Interviewer: The target is the ribonuclease Z domain protein from Porphyromonas: MIERHIDRASCDFYQVPRSYYVALREGADFTTEEGQVIPNHRLTRQGRKARSYAYCSDTAYAPSLVPLIQGVDLLYHEATFSRERSERAKVTAHSTAEQAALIAQASGVGRLLIGHYSARYLDATPLLREAQEVFPETLASDEGMIIDL

The starting nanobody is: QVKLEESGGGSVQTGGSLRLTCAASGRTISNFYMGWFRQAPGKEREFVSGISPKGRSTGYADSVKGRFTISRDNAKNTVDLQMNSLKPEDTAIYYCAAVDMRYIYDPDGDPFYWGQGTQVTVSS

Co-folded model of the target and the binder:
Amino acid sequence: MIERHIDRASCDFYQVPRSYYVALREGADFTTEEGQVIPNHRLTRQGRKARSYAYCSDTAYAPSLVPLIQGVDLLYHEATFSRERSERAKVTAHSTAEQAALIAQASGVGRLLIGHYSARYLDATPLLREAQEVFPETLASDEGMIIDL
Amino acid sequence: QVKLEESGGGSVQTGGSLRLTCAASGRTISNFYMGWFRQAPGKEREFVSGISPKGRSTGYADSVKGRFTISRDNAKNTVDLQMNSLKPEDTAIYYCAAVDMRYIYDPDGDPFYWGQGTQVTVSS
């Protein structure tokens, strides 16, 4: 459901006091001191949810991140190694692609963008496939990539 | 219906003053909410000042309070913005805005009329 959001420019224009903003969010109209009724739809907007982004790099597998990034629209997470290199990831304080996807899955994010690949990989394809097995909404970062939120 | 023309813009040094006038034609504005917005290059248009139809209520953005004064003269069909103690951050195109209260209840219409704007440049 789309919630009402205060249109600050309109409220300032009509001199709506900030003490009235709660009533506006509940759908009330505003009556000015000169007796004009300003309909609620002139003072509020039905907006989509705020877009959010989290950036997690240079980290070993850290489930403690989950509550901090819960529900963000886009998560960037490093995926330096594949899962068969999990011990290497641990000792170097990095993550596998599977671990990045487990964080995304547990956090309920919209999409996962992986990056920070080890030079040992020719391209991101095996890491991307590994992450997608856990979290299908995974993208592999690439130079110049643009993501619309 | 209503046509708004801004005047009084120009270049001034920091600490200077300018008076902007919005002259309305086509309709009397005595039942209109009137105001000023501004837009600096690369930024969104922002509210500056507003005035109720009878002039009993005025509002100002925090950034201009105490420096700018809005007034209206319904007999002359004008709205003025006196701008004192100008700062470089006041540099922008200033737009007159008007809302015809007869159409405020239209569920889908945009009730705003806009002028074409006047440039204000404040140099250090």
């Amino acid at each position: 459901m789309i919630e009402r959001h205060i249109d600050r420019a309109s409220c300032d224009f009509y001199q709506v006091p900030r003490s009235y903003y709660v009533a506006l969010r509940e759908g009330a109209d505003f009556t000015t001191e000169e007796g004009q009724v300003i309909p609620n739809h002139r003072l509020t907007r039905q907006g989509r949810k705020a877009r959010s982004y989290a950036y997690c790099s240079d980290t070993a597998y850290a489930p403690s991140l989950v509550p901090l990034i819960q529900g963000v629209d886009l998560l960037y997470h490093e995926a330096t190694f594949s899962r068969e290199r999990s011990e290497r990831a641990k000792v170097t304080a990095h993550s596998t692609a599977e671990q990045a996807a487990l964080i995304a899955q547990a956090s309920g994010v919209g999409r996962l963008l992986i990056g920070h690949y080890s030079a040992r990989y020719l391209d991101a394809t095996p890491l991307l496939r590994e992450a997608q097995e856990v979290f299908p909404e995974t993208l592999a970062s690439d130079e110049g990539m643009i993501i619309d939120l | 219906q209503v046509k708004l023309e801004e005047s009084g813009g120009g270049s001034v040094q920091t600490g200077g003053s300018l008076r902007l006038t919005c002259a309305a034609s086509g309709r009397t504005i005595s039942n209109f909410y009137m105001g000023w917005f501004r837009q600096a290059p690369g930024k969104e248009r922002e509210f500056v000042s507003g005035i109720s139809p009878k002039g009993r209520s005025t509002g100002y953005a925090d950034s201009v309070k105490g420096r700018f004064t809005i007034s209206r003269d319904n007999a002359k069909n004008t709205v003025d913005l006196q701008m004192n103690s100008l700062k470089p951050e006041d540099t922008a195109i200033y737009y007159c805005a008007a809302v015809d209260m007869r159409y405020i209840y239209d569920p889908d219409g945009d009730p705003f009329y806009w002028g074409q704007g006047t440039q204000v440049t404040v140099s250090s």

Designer: Every structure and outcome here is a computed prediction, with no binding measurements behind it.

Interviewer: Numbering each chain sequentially, is the R56K variant predicted to bind worse than our starting baseline?

Designer: No, they're comparable. At this CDR2 position, arginine and lysine both rest against target Glu34 and make a backbone hydrogen bond to it. Arginine stays.

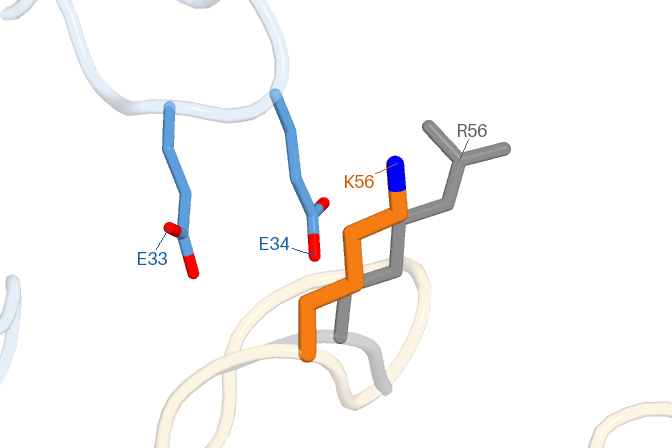
R56K beside Glu33 and Glu34, with the old side chain gray, the new one orange and these target residues blue. These views use one predicted model apiece and draw its polar contacts as dashes; the text goes by what most predictions agree on, which may be fewer bonds.

Interviewer: Does Y33D, in CDR1, show enhanced predicted affinity?

Designer: No, greatly diminished. Binder Tyr33 lies against target Phe13, Tyr14, Thr32 and Gln36, hydrogen-bonding to the last. Aspartate yields no reliable complex, probably because a small, charged group suits this partly aromatic patch poorly. The swap is dropped.

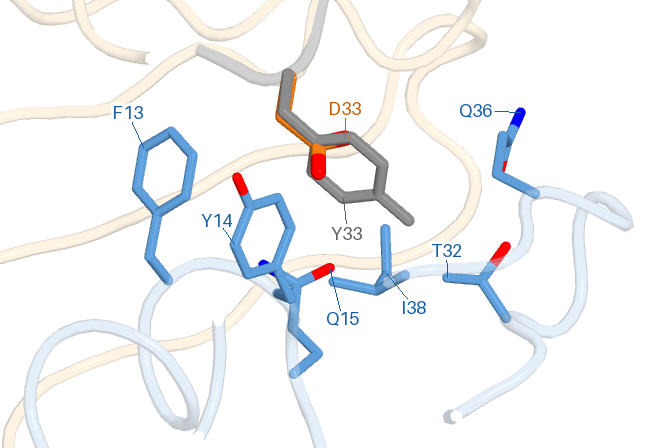
Y33D laid onto the baseline pose, near target Phe13, Tyr14, Thr32 and Gln36.

Interviewer: Should Y33L+P111G go into affinity maturation?

Designer: No; it's predicted to undermine binding severely. The binder loses both the Tyr33 ring and the CDR3 proline that leans on target Arg42. Its placement becomes uncertain, and this round can't divide the blame.

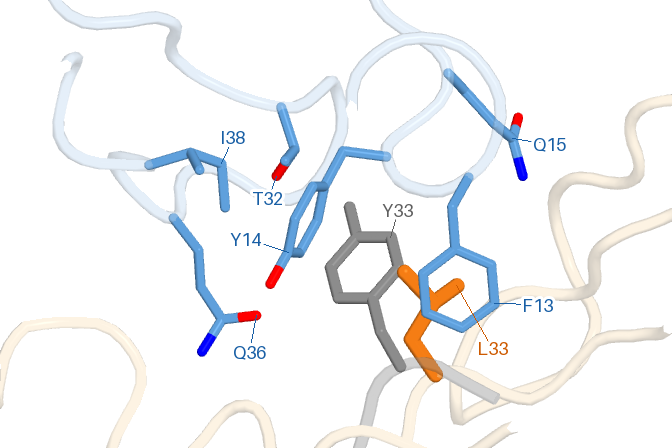
Y33L near target Phe13, Tyr14, Thr32 and Gln36.

Interviewer: Is G59L+Y105M expected to bind worse than the baseline?

Designer: Yes, far worse, so neither is kept. Gly59 in CDR2 only grazes target Gln15, while Tyr105 in CDR3 covers target Val37 and Pro39. Leucine may crowd the interface, or the ring may be missed, but there's no dependable structure to tell from.

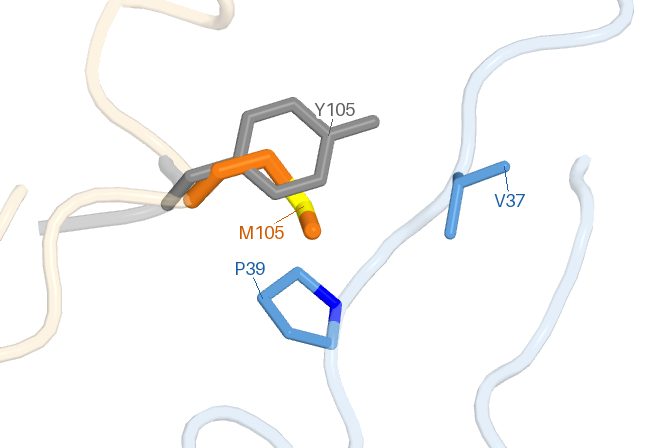
Y105M beside target Val37 and Pro39.

Interviewer: Does Y33W show enhanced affinity in the model?

Designer: Yes, enhanced, and it becomes the baseline. Tryptophan keeps contact with target Phe13, Tyr14 and Thr32, trades Gln36 for Gln15, and hydrogen-bonds to the Phe13 backbone. A broader ring with an NH donor seems to suit this patch. Meanwhile, binder Ser52 settles against target Glu34, and binder Met101 exchanges target Ile38 for Tyr14.

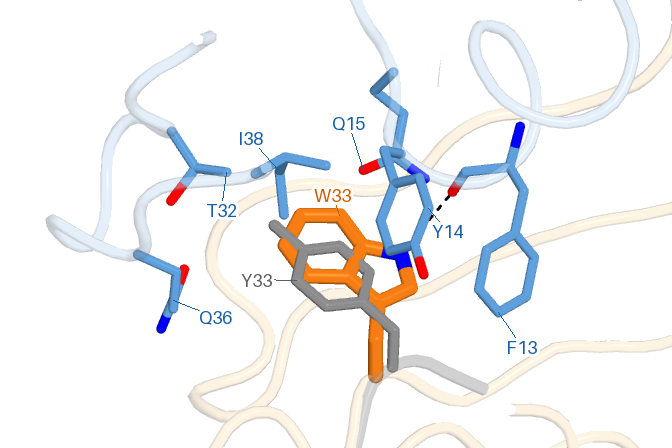
Y33W among target Phe13, Tyr14, Gln15, Thr32 and Gln36.

Interviewer: Should G59A be carried forward?

Designer: No; it seems to undermine predicted binding badly. Alanine presses on target Gln15, which glycine only brushed. Hydrogen bonds appear elsewhere, but binder Trp33 loses target Gln15 and binder Met101 loses target Tyr14. Even a methyl group may disturb the fit, consistent with the earlier leucine-containing pair.

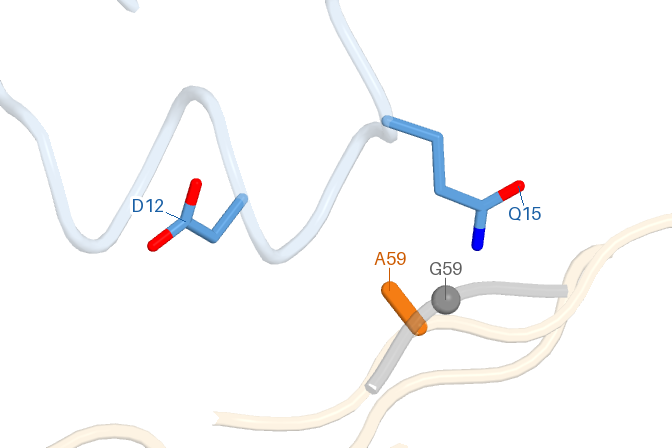
G59A beside target Asp12 and Gln15.

Interviewer: Is G50S, in CDR2, predicted to bind worse than the baseline?

Designer: No, it's better, and it's kept. Serine preserves glycine's backbone hydrogen bond to target Gln15 and nestles against target Phe13. Its hydroxyl also bonds to Gln15 and the Phe13 backbone, which plausibly outweighs binder Met101 slipping off target Tyr14.

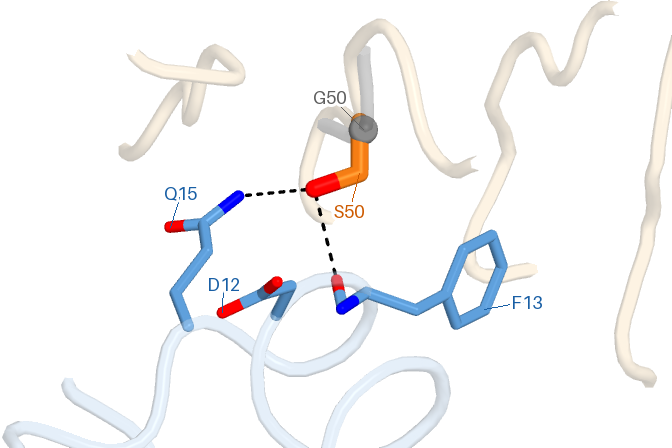
G50S near target Asp12, Phe13 and Gln15.

Interviewer: Does R56N enhance the computed affinity?

Designer: No, it's comparable, so arginine remains. Asparagine keeps the same packing and backbone hydrogen bond with target Glu34. With lysine also tolerated, neither length nor positive charge seems important here.

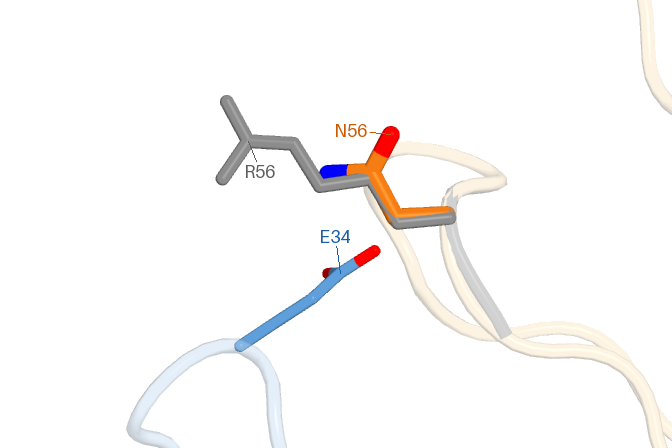
R56N beside target Glu34.

Interviewer: Should Y105F go into affinity maturation?

Designer: It's optional; predicted binding seems unaffected. Either ring sits against target Val37 and Pro39, suggesting these nonpolar neighbours have little use for the hydroxyl. The baseline keeps tyrosine.

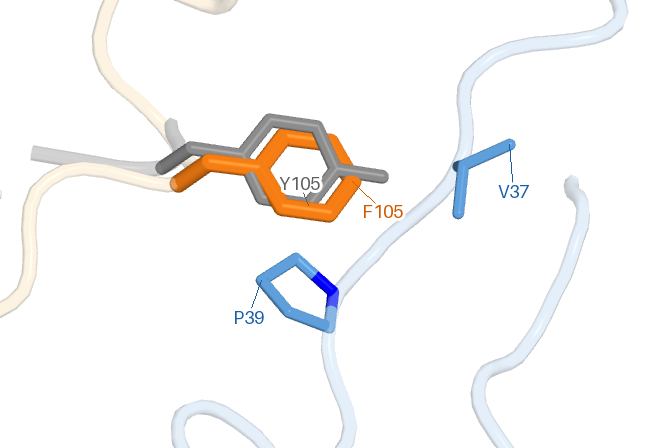
Y105F beside target Val37 and Pro39.

Interviewer: Is S50H+Y105H modelled as worse at binding?

Designer: Yes, much worse, and it's discarded. No trustworthy arrangement emerges. Histidine may be too bulky for serine's niche by target Phe13 and Gln15, or too polar for target Val37 and Pro39, but neither swap appears alone.

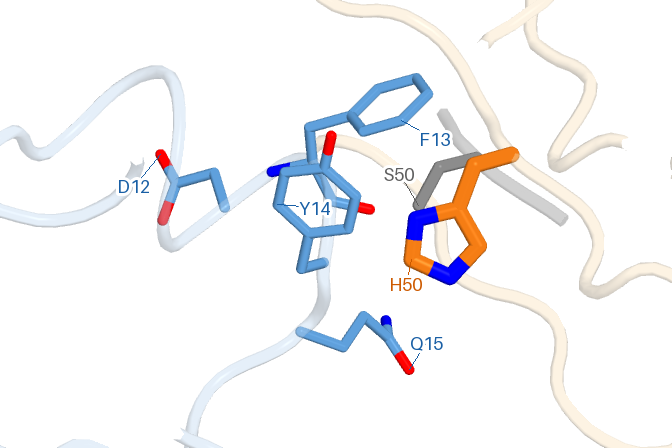
S50H near target Asp12, Phe13, Tyr14 and Gln15.

Interviewer: Does S57K+P111V show enhanced predicted affinity?

Designer: No, diminished, so the baseline stands. In CDR2, lysine replaces serine's side-chain hydrogen bond to target Gln15 with a backbone one and forms a salt bridge with target Glu33. Valine, like proline, contacts target Arg42, and binder Asp106 gains a backbone bond to target His41. Losing the hydroxyl may outweigh those gains, though either swap could be responsible.

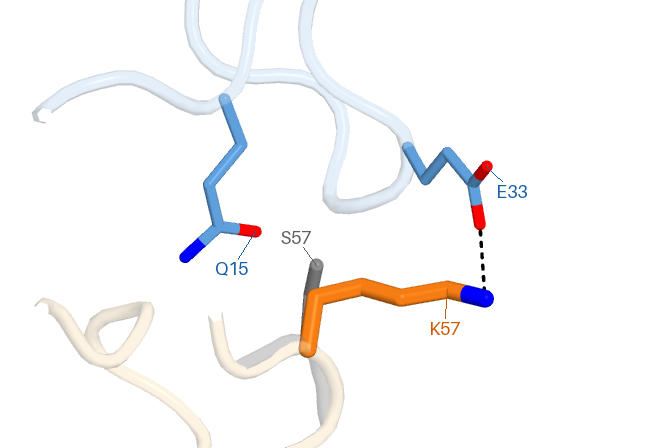
S57K beside target Gln15 and Glu33.

Interviewer: Should Y103S, in CDR3, be carried forward?

Designer: It's optional; modelled binding seems unchanged. Both residues merely skim target Arg42, so the ring probably contributes little. Binder Ile104 picks up target Tyr14 and Ile38 without evident benefit. Tyrosine stays.

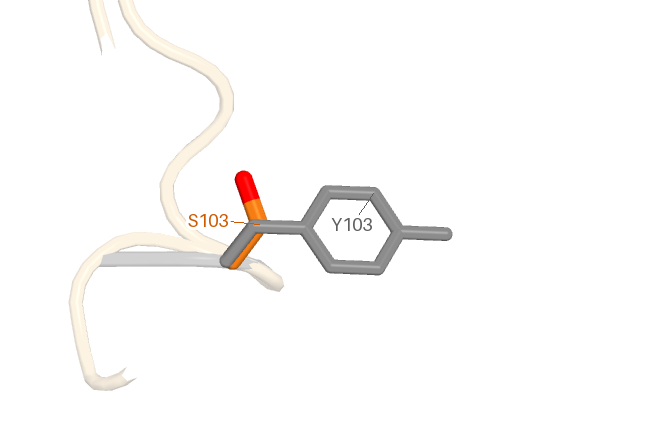
Y103S, with no target residue close enough to draw.

Interviewer: Is P111D expected to bind worse than the baseline?

Designer: No, they're comparable, and proline remains. Despite its opposite charge, aspartate hardly reaches target Arg42, where proline made contact. Binder Gly109 loses its backbone bond to that arginine, while binder Met101 regains target Tyr14, perhaps compensating.

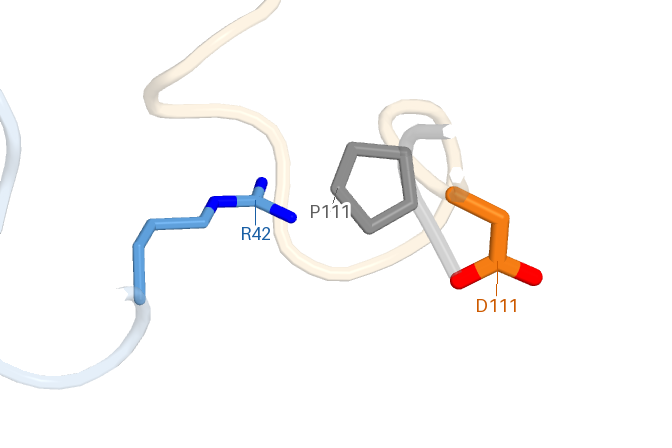
P111D beside target Arg42.

Interviewer: Does S57M show enhanced affinity in the prediction?

Designer: No, diminished, so it's left out. Methionine spreads across target Gln15, Thr32, Glu33 and Glu34, but hydrogen-bonds to Gln15 only through backbone. Together with the lysine-containing pair, this suggests serine's small hydroxyl is worth more than extra contact.

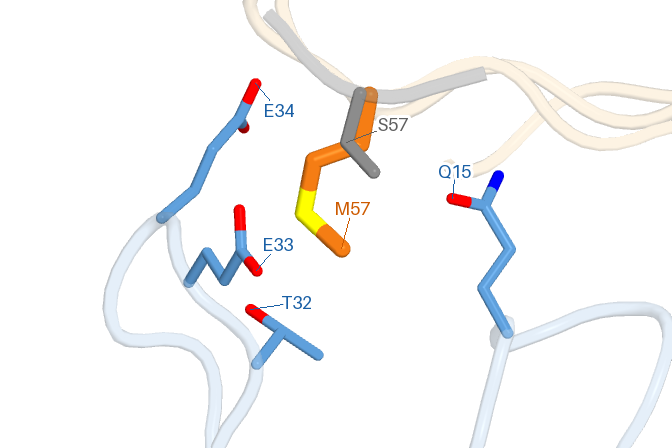
S57M among target Gln15, Thr32, Glu33 and Glu34.

Interviewer: Should D106L+P111L, both in CDR3, go into affinity maturation?

Designer: Yes; it seems to boost predicted binding, and becomes the baseline. Binder Leu106 keeps aspartate's backbone bond to target Arg42 and adds one to His41, while binder Leu111 takes over proline's packing against that arginine. Binder Met101 and Ile104 gain target Tyr14, and Ile104 also reaches target Ile38, though binder Tyr105 leaves target Pro39. The loop may seat better overall, but neither swap can claim the credit alone.

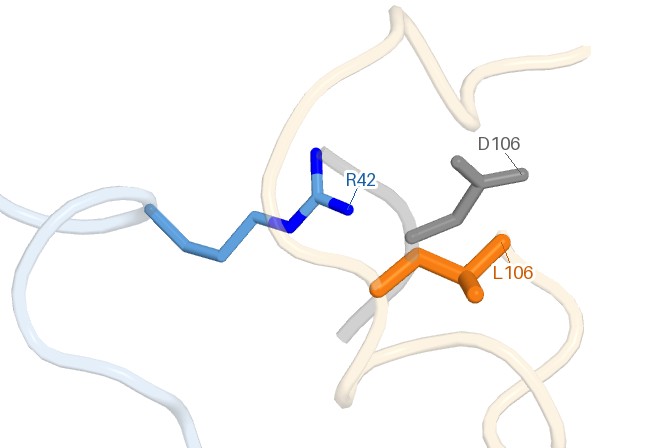
D106L beside target Arg42.

Interviewer: Is L111Y predicted to bind worse than that baseline?

Designer: Yes, worse, so leucine stays. Tyrosine still lies against target Arg42 and adds a hydrogen bond to it, but binder Leu106 loses its backbone bond to the same residue. The new bond may come at the expense of a more useful one.

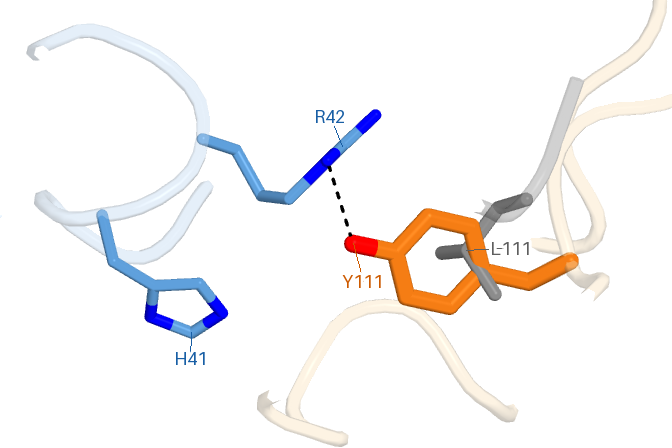
L111Y beside target His41 and Arg42.

Interviewer: Which design is best overall?

Designer: The one carrying Y33W+G50S+D106L+P111L. It's predicted to bind far better than the start, with a confidently modelled interface. Its sequence is: QVKLEESGGGSVQTGGSLRLTCAASGRTISNFWMGWFRQAPGKEREFVSSISPKGRSTGYADSVKGRFTISRDNAKNTVDLQMNSLKPEDTAIYYCAAVDMRYIYLPDGDLFYWGQGTQVTVSS

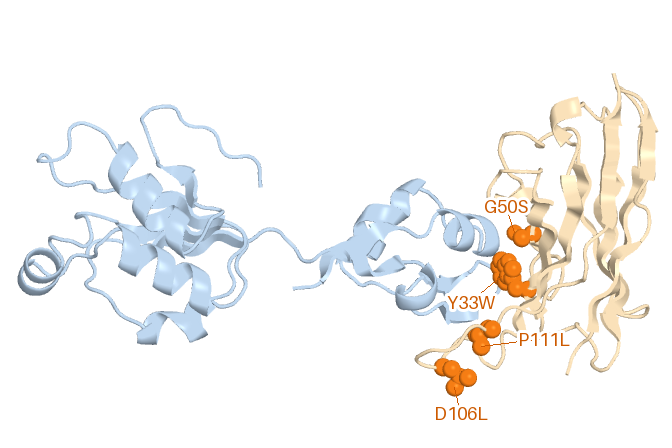
The whole final complex, with the target pale blue, the binder pale orange and side chains that differ from the start as orange spheres.

Interviewer: What does this target want from a binder?

Designer: The predictions favor surrounding target Phe13 and Tyr14 with nonpolar side chains: the binder's Trp33, supported by its Phe37, Phe47, Val99, Met101, Ile104 and Phe112. Around target Gln15 they favor small residues, with serine at binder positions 50 and 57 and glycine at 59.

At target His41 and Arg42, they favor CDR3 backbone hydrogen bonds, with leucines at binder 106 and 111 doing well as a pair. Binder positions 56 and 103 look tolerant, and 105 accepts tyrosine or phenylalanine.

They argue against giving up the aromatic ring at binder position 33, enlarging 57 or 59, or placing tyrosine at 111, and less certainly against bulk at 50. Added contacts seem a poor bargain when they displace ones that already fit.